Student: The target is nicotinamide-nucleotide amidohydrolase PncC, from the Terrabacteria group: MIIQSLINTLIEKNLTIGSIESFTGGLFGSTLVNYPGVSATYKGTIVAYANDVKQRLLNVKREDIKKFSAVSSVVALELARHGQKALDVDFCIAFTGNAGPTATVSTGEVGDVYIALAYGKDEIVEHFKFKGDRQKVRNDAVAAAISIIARVLKNYE

The starting minibinder is: SRKKELAKMMLKLSKMGLDAAPKMSPDQFNEMNREMDELREKFAKYGEYPGTSEEEFIKLYSKFSKKEQEEFEKKMQKLMKKLEKFEQ

This is the structural model for those sequences.
């Protein structure tokens, strides 16, 4: 019902939403489509799992991936802003992070997650360090994303 | 009427959940959303979830047995009490 209420609020405000997902693999989009009426607000999701897909489809700068890692606020914001335009949505939520089980220099630490929201002409990004296995990190990231959107919607328009 | 009051309480519960979400940990969110979805899913036997429609709520809720209505009200009140913990 929390997610259903979020969807209903987006519809009432005549707003559209989409997502750009990496380690979450489409889980945010998959979660939303469980709720009746979602087609009135949800336009879709791009799953840009590999770094080269982020570059090709979402125009993420290669230099930013090299300098900051794909798991960074810089790349998360690029995904959200470019995803907002690519999906032609009012709200675009983007995920990048490392769900484990291993960490490398290029993947960041296990449980490091950045979630960015592009909304209207504004944007925010938040960093989280989630605990647990791959599935828990992915589930917690979706929960955190819903909370970010709910907070922004409370004061929007 | 009592059914009108319940429809308004259900709408209030939905808004309480959405307002509380930013204050929840991920674990608290996932548990609360699942429990509230279980309440919403009690309508599935009789039709589509009524959303914010008082008239559709009353129509579907009237199809519940008395036992089903008692269980629904108890669960709704329990969830409202849980959500009150996130209010200031």
């Amino acid at each position: 019902m929390i997610i259903q209420s979020l969807i209903n609020t987006l519809i009432e405000k005549n707003l559209t939403i989409g997502s750009i997902e990496s380690f979450t693999g489409g889980l945010f989009g998959s979660t939303l489509v469980n709720y009746p009426g979602v087609s009135a607000t949800y336009k879709g999701t791009i799953v840009a799992y590999a770094n080269d897909v982020k570059q090709r489809l979402l125009n993420v700068k290669r230099e930013d991936i090299k300098k900051f890692s794909a798991v960074s606020s810089v790349v998360a914001l690029e995904l959200a802003r470019h995803g907002q335009k690519a999906l032609d949505v009012d709200f675009c939520i983007a995920f990048t992070g490392n769900a484990g089980p291993t960490a490398t220099v290029s993947t960041g630490e296990v449980g490091d997650v950045y979630i960015a929201l592009a909304y209207g002409k504004d944007e925010i990004v938040e960093h989280f360090k989630f605990k647990g296995d791959r599935q828990k990190v992915r589930n917690d990231a979706v929960a955190a994303a819903i909370s970010i959107i709910a907070r922004v919607l409370k004061n929007y328009e | 009427s009592r059914k009108k009051e319940l429809a308004k309480m259900m709408l209030k519960l939905s808004k309480m959940g959405l307002d509380a979400a930013p204050k929840m940990s991920p674990d608290q969110f996932n548990e609360m959303n699942r429990e509230m979805d279980e309440l919403r899913e009690k309508f599935a036997k009789y039709g589509e979830y009524p959303g914010t429609s008082e008239e559709e709520f009353i129509k579907l809720y009237s199809k519940f047995s008395k036992k089903e209505q008692e269980e629904f009200e108890k669960k709704m009140q329990k969830l409202m009490k849980k959500l009150e913990k996130f209010e200031q």

Tutor: All structures and outcomes here are computed predictions, untested by experiment.

Student: The first mutant swaps binder leucine 18 to isoleucine and aspartate 27 to glutamate. What happens?

Tutor: Leu18, in helix 1, rests against target Ser5, Leu6 and Ala150; Asp27, in helix 2, forms a salt bridge with target Lys136. Predicted affinity decreases. Glu27 keeps the bridge, but Ile18 loses Ala150, perhaps because branching near the backbone shortens its reach.

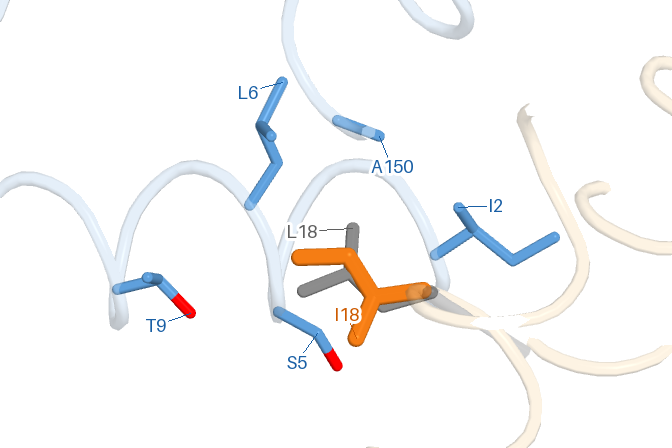
Leucine 18 to isoleucine near target Ser5, Leu6 and Ala150, with the old side chain gray, the new orange and target residues blue. The close-ups each come from a single predicted structure, whose polar contacts are dashed; a bond that most other predictions lack is treated as absent in the text.

Student: What about glycine 17 to tyrosine with phenylalanine 29 to tyrosine?

Tutor: Gly17 grazes target Ile2, while Phe29 nestles among target Ile2, Ile3, Ala143 and Ile146. This scores far below the start, with no reliable pose. Crowding at 17 or a hydroxyl in a greasy patch could be responsible.

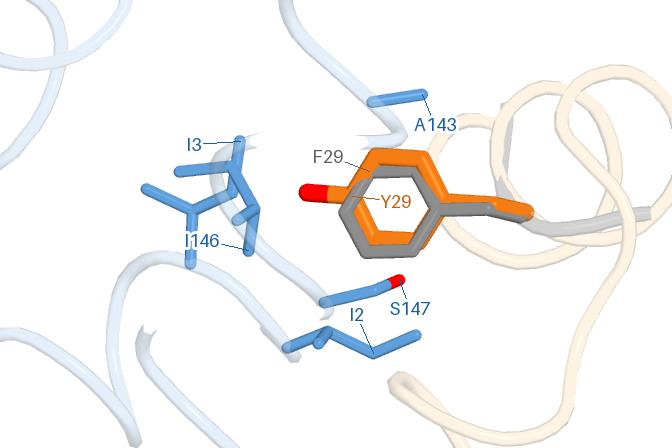
Phenylalanine 29 to tyrosine, overlaid on the earlier pose near target Ile2, Ile3, Ala143 and Ile146.

Student: And phenylalanine 29 to leucine with asparagine 30 to arginine?

Tutor: Phe29 occupies that same patch; Asn30 only brushes target Asn139, Asp140 and Ala143. Predicted affinity increases, making this the current lead. Leu29 retains target Ala143 and Ile146. Arg30, despite the target's positive Lys136 nearby, pairs with Asp140 and hydrogen-bonds to Asn139's backbone. An easier fit, the new polar contacts, or both may help.

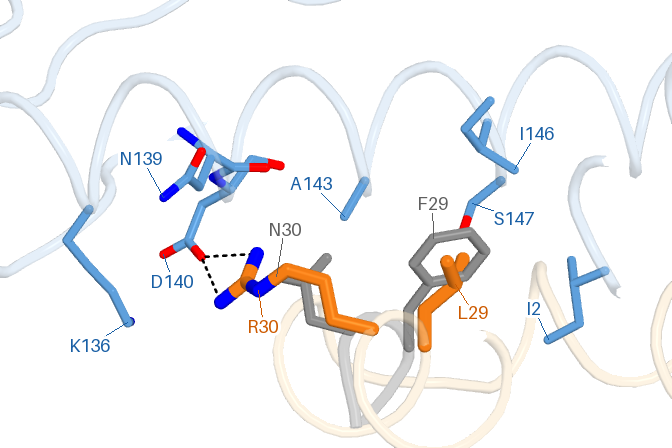
Phenylalanine 29 to leucine and asparagine 30 to arginine, near target Asn139, Asp140, Ala143 and Ile146.

Student: What does aspartate 19 to glutamate do?

Tutor: Asp19, in helix 1, scarcely reaches target Lys154. Predicted affinity is essentially unchanged, so the lead stays. Glu19 finds no lasting partner, suggesting a peripheral position.

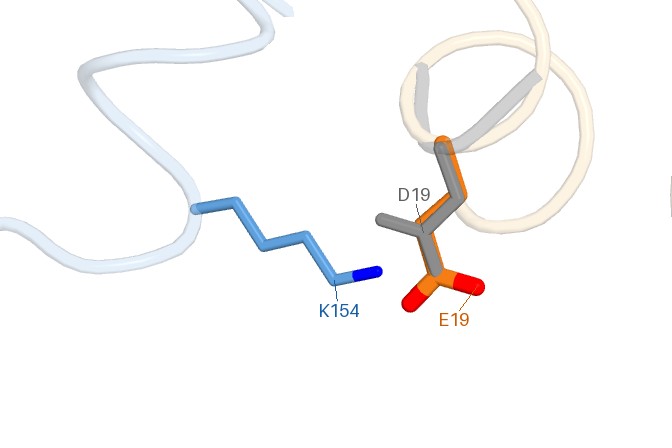
Aspartate 19 to glutamate near target Lys154.

Student: How about leucine 18 to valine?

Tutor: Leu18 spans target Ser5, Leu6 and Ala150. The swap is expected to reduce affinity. Valine keeps only Ser5, apparently too short to span the patch.

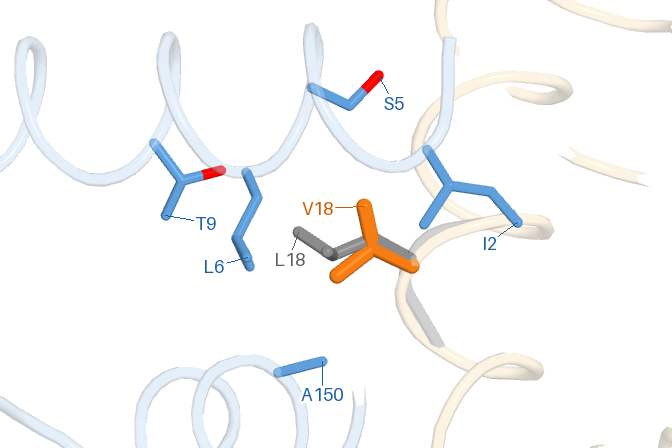
Leucine 18 to valine near target Ser5, Leu6 and Ala150.

Student: And arginine 30 to glutamine?

Tutor: Arg30 engages target Asn139 and Asp140. The mutant scores about level with the current lead, which keeps arginine. Glutamine hydrogen-bonds to both partners and touches target Ala143, so the salt bridge seems replaceable.

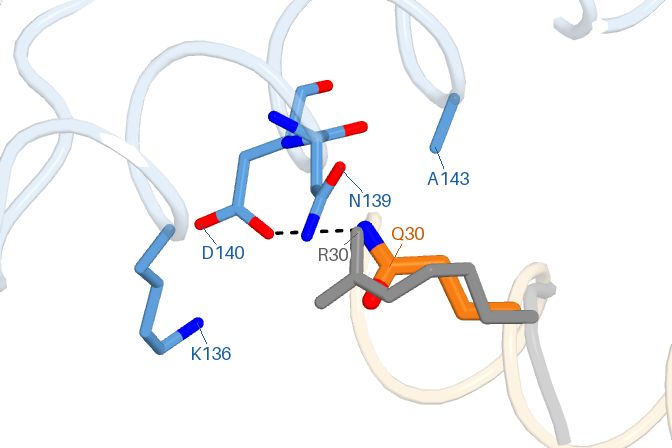
Arginine 30 to glutamine near target Asn139, Asp140 and Ala143.

Student: What if leucine 18 to valine comes with proline 26 to asparagine?

Tutor: Leu18 has its three partners; Pro26, early in helix 2, leans on target Asp140. Predicted affinity decreases sharply. Val18 again holds only target Ser5, although Asn26 bonds to Asp140's backbone and binder Ser14 to Ser5. Losing proline's rigidity may compound the poorer packing.

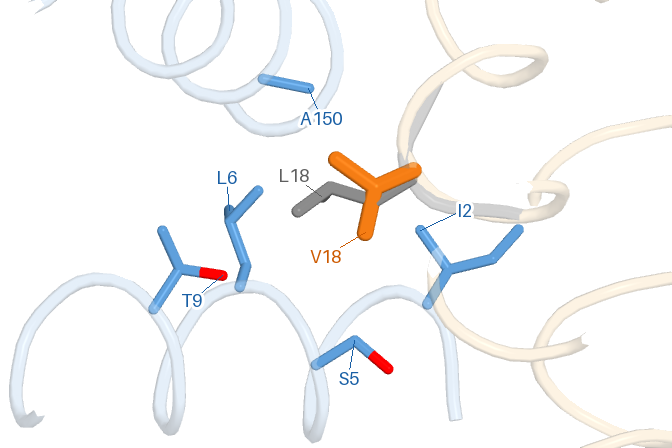
Leucine 18 to valine beside target Ser5, Leu6 and Ala150.

Student: What about asparagine 33 to isoleucine with arginine 40 to leucine?

Tutor: Both lie in helix 2. Asn33 hydrogen-bonds to target Tyr35 and the backbone of Met1, Ile2 and Ile3; Arg40 touches target Met1, Gln4 and Tyr35. Predicted affinity holds about steady, and neither swap is kept. Those hydrogen bonds vanish, but binder Leu13 and Leu39 now reach Met1, so added hydrophobic packing may compensate.

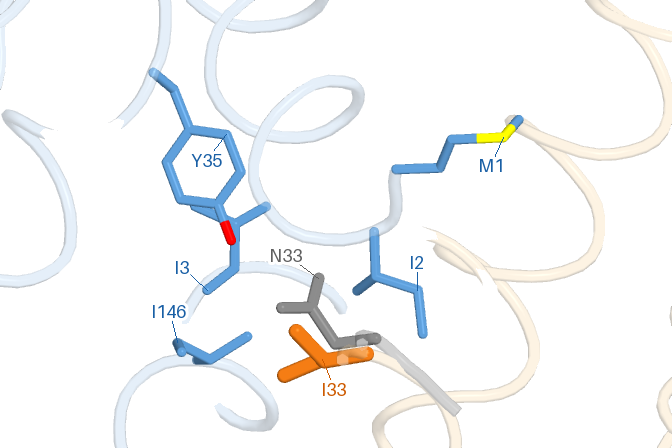
Asparagine 33 to isoleucine near target Met1, Ile2, Ile3 and Tyr35.

Student: And leucine 29 to tryptophan with arginine 40 to methionine?

Tutor: Leu29 sits against target Ala143 and Ile146, and Arg40 against target Met1, Gln4 and Tyr35. This scores far below the current lead. Trp29 adds target Ile2 and Ile3, but Met40 misses Tyr35, and binder Met24 and Arg30 lose some packing. The bulky ring may displace its neighbours.

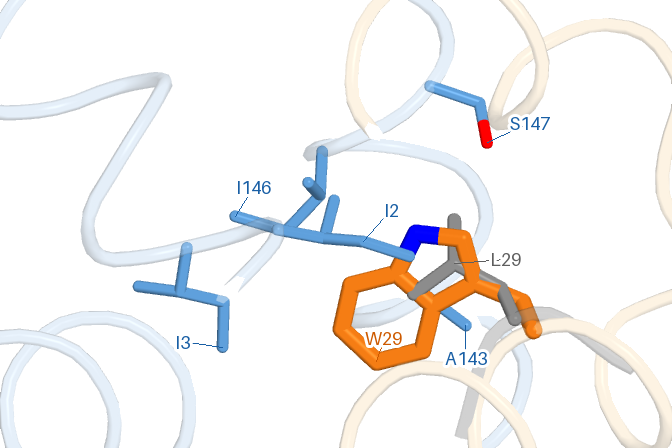
Leucine 29 to tryptophan among target Ile2, Ile3, Ala143 and Ile146.

Student: How does proline 22 to tryptophan fare with proline 26 to asparagine?

Tutor: Pro22, in helix 1, meets target Ala150 and Arg151; Pro26 meets target Asp140. The pair is expected to reduce affinity. Asn26 again bonds to Asp140, but Trp22 loses Ala150, and binder Ala21 loses its backbone hydrogen bond to target Ser147. The prolines may preserve a closely fitting shape.

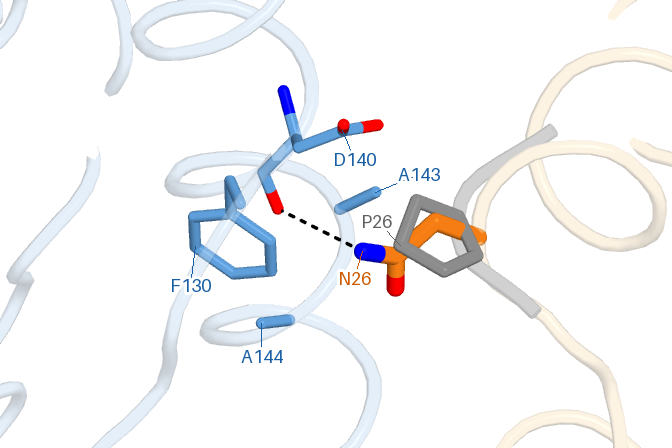
Proline 26 to asparagine near target Asp140 and Ala143.

Student: What about methionine 24 to valine with aspartate 37 to asparagine?

Tutor: Met24, in a loop, covers target Ile2; Asp37 hydrogen-bonds to target Tyr35 and Met1's backbone. Predicted affinity decreases. Asn37 keeps both bonds but stops packing against Tyr35, and Val24 loses Ile2. These losses seem to outweigh new loop contacts with target Asn8 and Pro36.

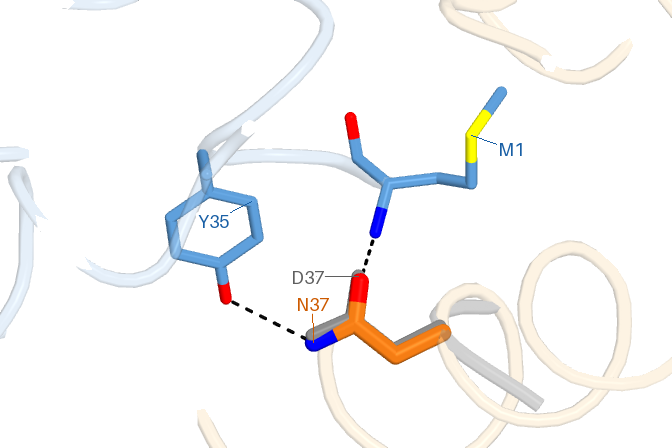
Aspartate 37 to asparagine near target Met1 and Tyr35.

Student: And tyrosine 49 to threonine?

Tutor: Tyr49, in a later loop, lies against target Met1 and Gln4. The mutant scores roughly even with the current lead and is not adopted. Thr49 makes no persistent contact, suggesting the ring is dispensable.

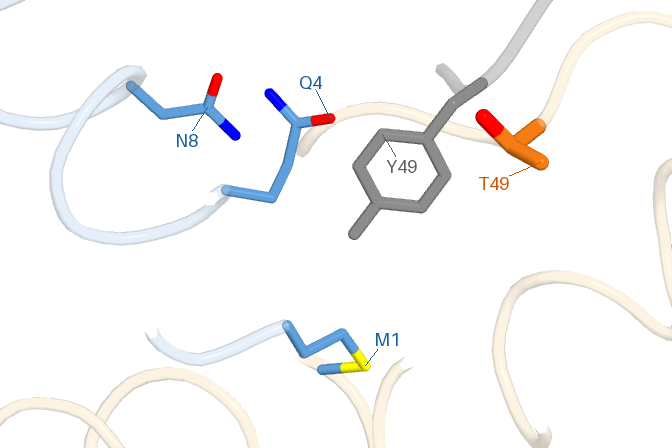
Tyrosine 49 to threonine near target Met1, Gln4 and Asn8.

Student: What follows from leucine 18 to asparagine with arginine 40 to phenylalanine?

Tutor: Leu18 contacts target Ser5, Leu6 and Ala150; Arg40 contacts target Met1, Gln4 and Tyr35. Predicted affinity decreases steeply, and the binder's placement is uncertain. A polar amide in leucine's largely hydrophobic site is a plausible cause, though Phe40 may contribute.

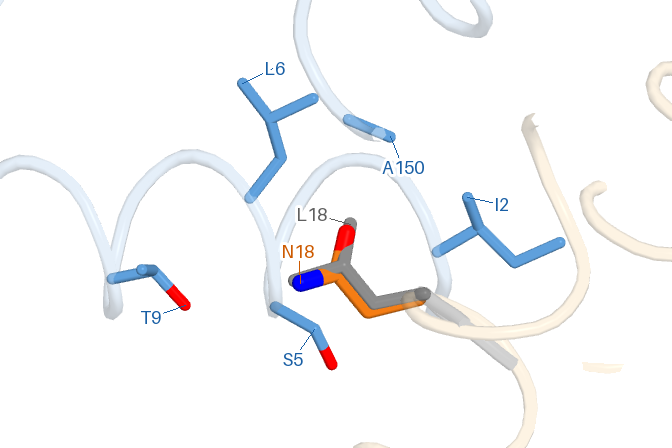
Leucine 18 to asparagine near target Ser5, Leu6 and Ala150.

Student: How about glycine 17 to methionine alone?

Tutor: Gly17, in helix 1, lies just within reach of target Ile2. This swap is expected to reduce affinity greatly. Met17 does pack against Ile2, so contacts alone don't explain it. Together with the tyrosine mutant, it suggests that bulk here obstructs the helix's approach.

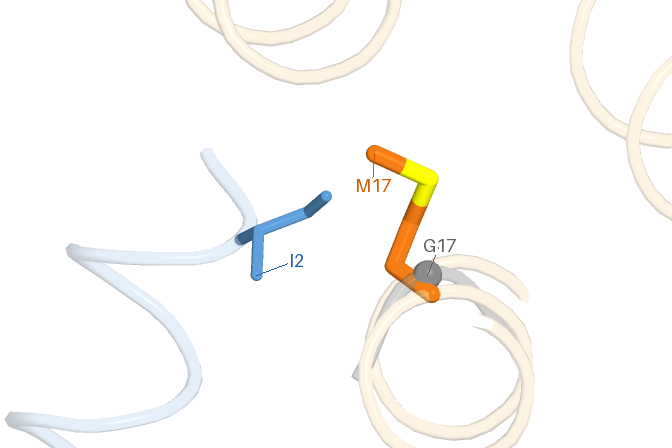
Glycine 17 to methionine beside target Ile2.

Student: And proline 50 to threonine?

Tutor: Pro50 is a loop residue with no stable target partner. Predicted affinity increases, and this becomes the current lead. Thr50 makes a backbone hydrogen bond to target Asn8 and, along with binder Glu48, touches target Pro36. Removing proline probably lets the loop settle against the target.

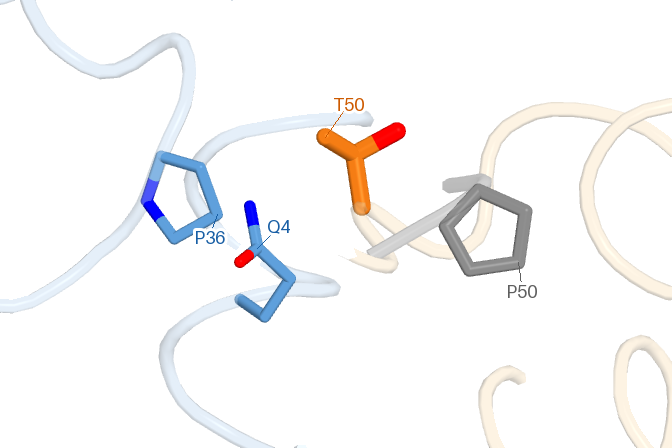
Proline 50 to threonine near target Gln4 and Pro36, with the old binder overlaid on the new pose.

Student: What about serine 14 to alanine with serine 25 to threonine?

Tutor: Ser14, in helix 1, bonds through its backbone to target Ser5; Ser25, in a loop, has no regular partner. Predicted affinity hardly moves, so both serines stay. Ala14 keeps the bond and Thr25 remains free, suggesting neither side chain matters much.

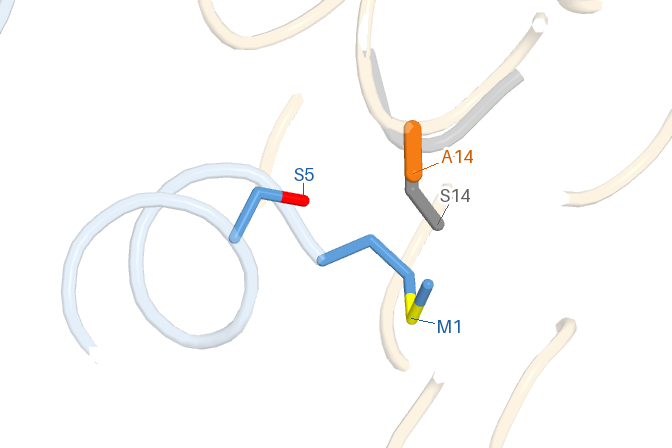
Serine 14 to alanine near target Met1 and Ser5.

Student: And methionine 32 to glutamine with arginine 40 to phenylalanine?

Tutor: Met32, in helix 2, presses on target Ile2; Arg40 now touches target Met1 and Tyr35. This scores below the current lead. Gln32 only skims Ile2, Phe40 loses Tyr35, and binder Met10 leaves Met1. Thinner packing around the target's N-terminus may explain it.

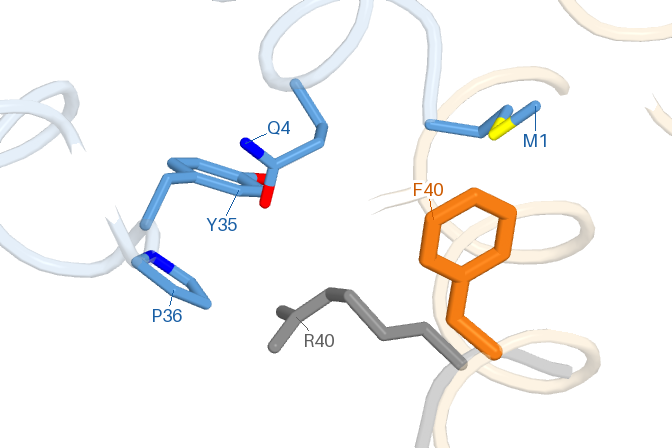
Arginine 40 to phenylalanine near target Met1 and Tyr35.

Student: What does tyrosine 49 to arginine do?

Tutor: Tyr49 now touches just target Met1. Predicted affinity decreases. Arg49 finds no steady partner, and although binder Thr52 reaches target Asn8, binder Ser14 and Thr50 lose their backbone bonds to the target. Since threonine is tolerated in the earlier lead, arginine may be unsettling the loop.

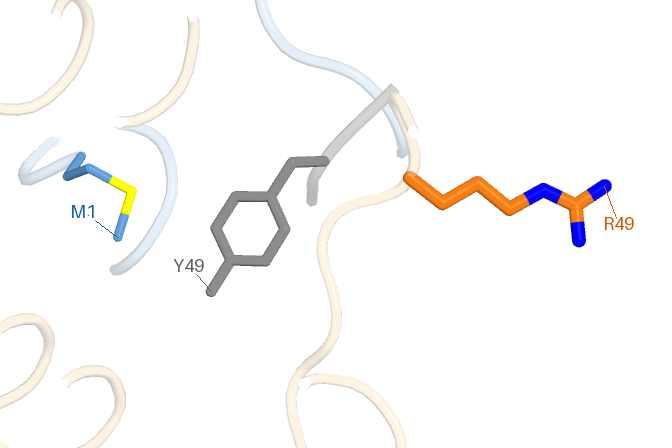
Tyrosine 49 to arginine near target Met1.

Student: Which design comes out best overall?

Tutor: The one carrying phenylalanine 29 to leucine, asparagine 30 to arginine and proline 50 to threonine. It scores far above the start, with a confidently predicted interface: SRKKELAKMMLKLSKMGLDAAPKMSPDQLREMNREMDELREKFAKYGEYTGTSEEEFIKLYSKFSKKEQEEFEKKMQKLMKKLEKFEQ

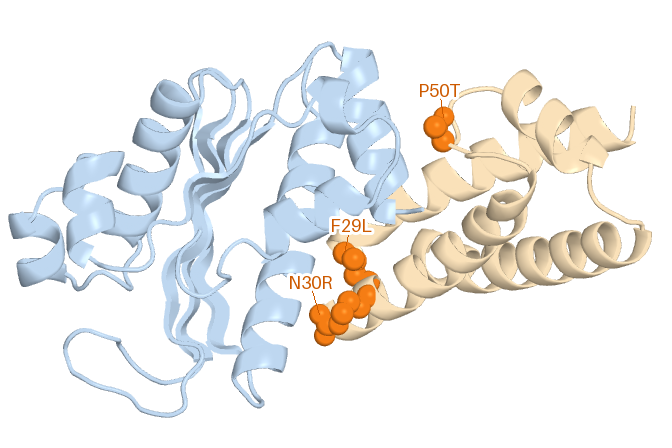
The final complex, with the target pale blue, the binder pale orange and its changed side chains as orange spheres.

Student: So what does this target want from a binder?

Tutor: The predictions favor hydrophobic cover for target Met1 and Ile2, supplied by binder methionines 10, 24, 32 and 36. They favor leucine at binder position 18, reaching target Leu6 and Ala150, and a moderate hydrophobe at 29, against target Ala143 and Ile146.

Around that core, they favor arginine or glutamine at 30 for target Asn139 and Asp140, and threonine at 50 for target Asn8 and Pro36. Binder Pro22, Pro26 and Asp37 look worth keeping, though that evidence comes from paired swaps. They disfavor bulk at 17, shorter or polar residues at 18, arginine at 49 and probably large aromatics at 29. Extra contacts alone do not ensure higher predicted affinity.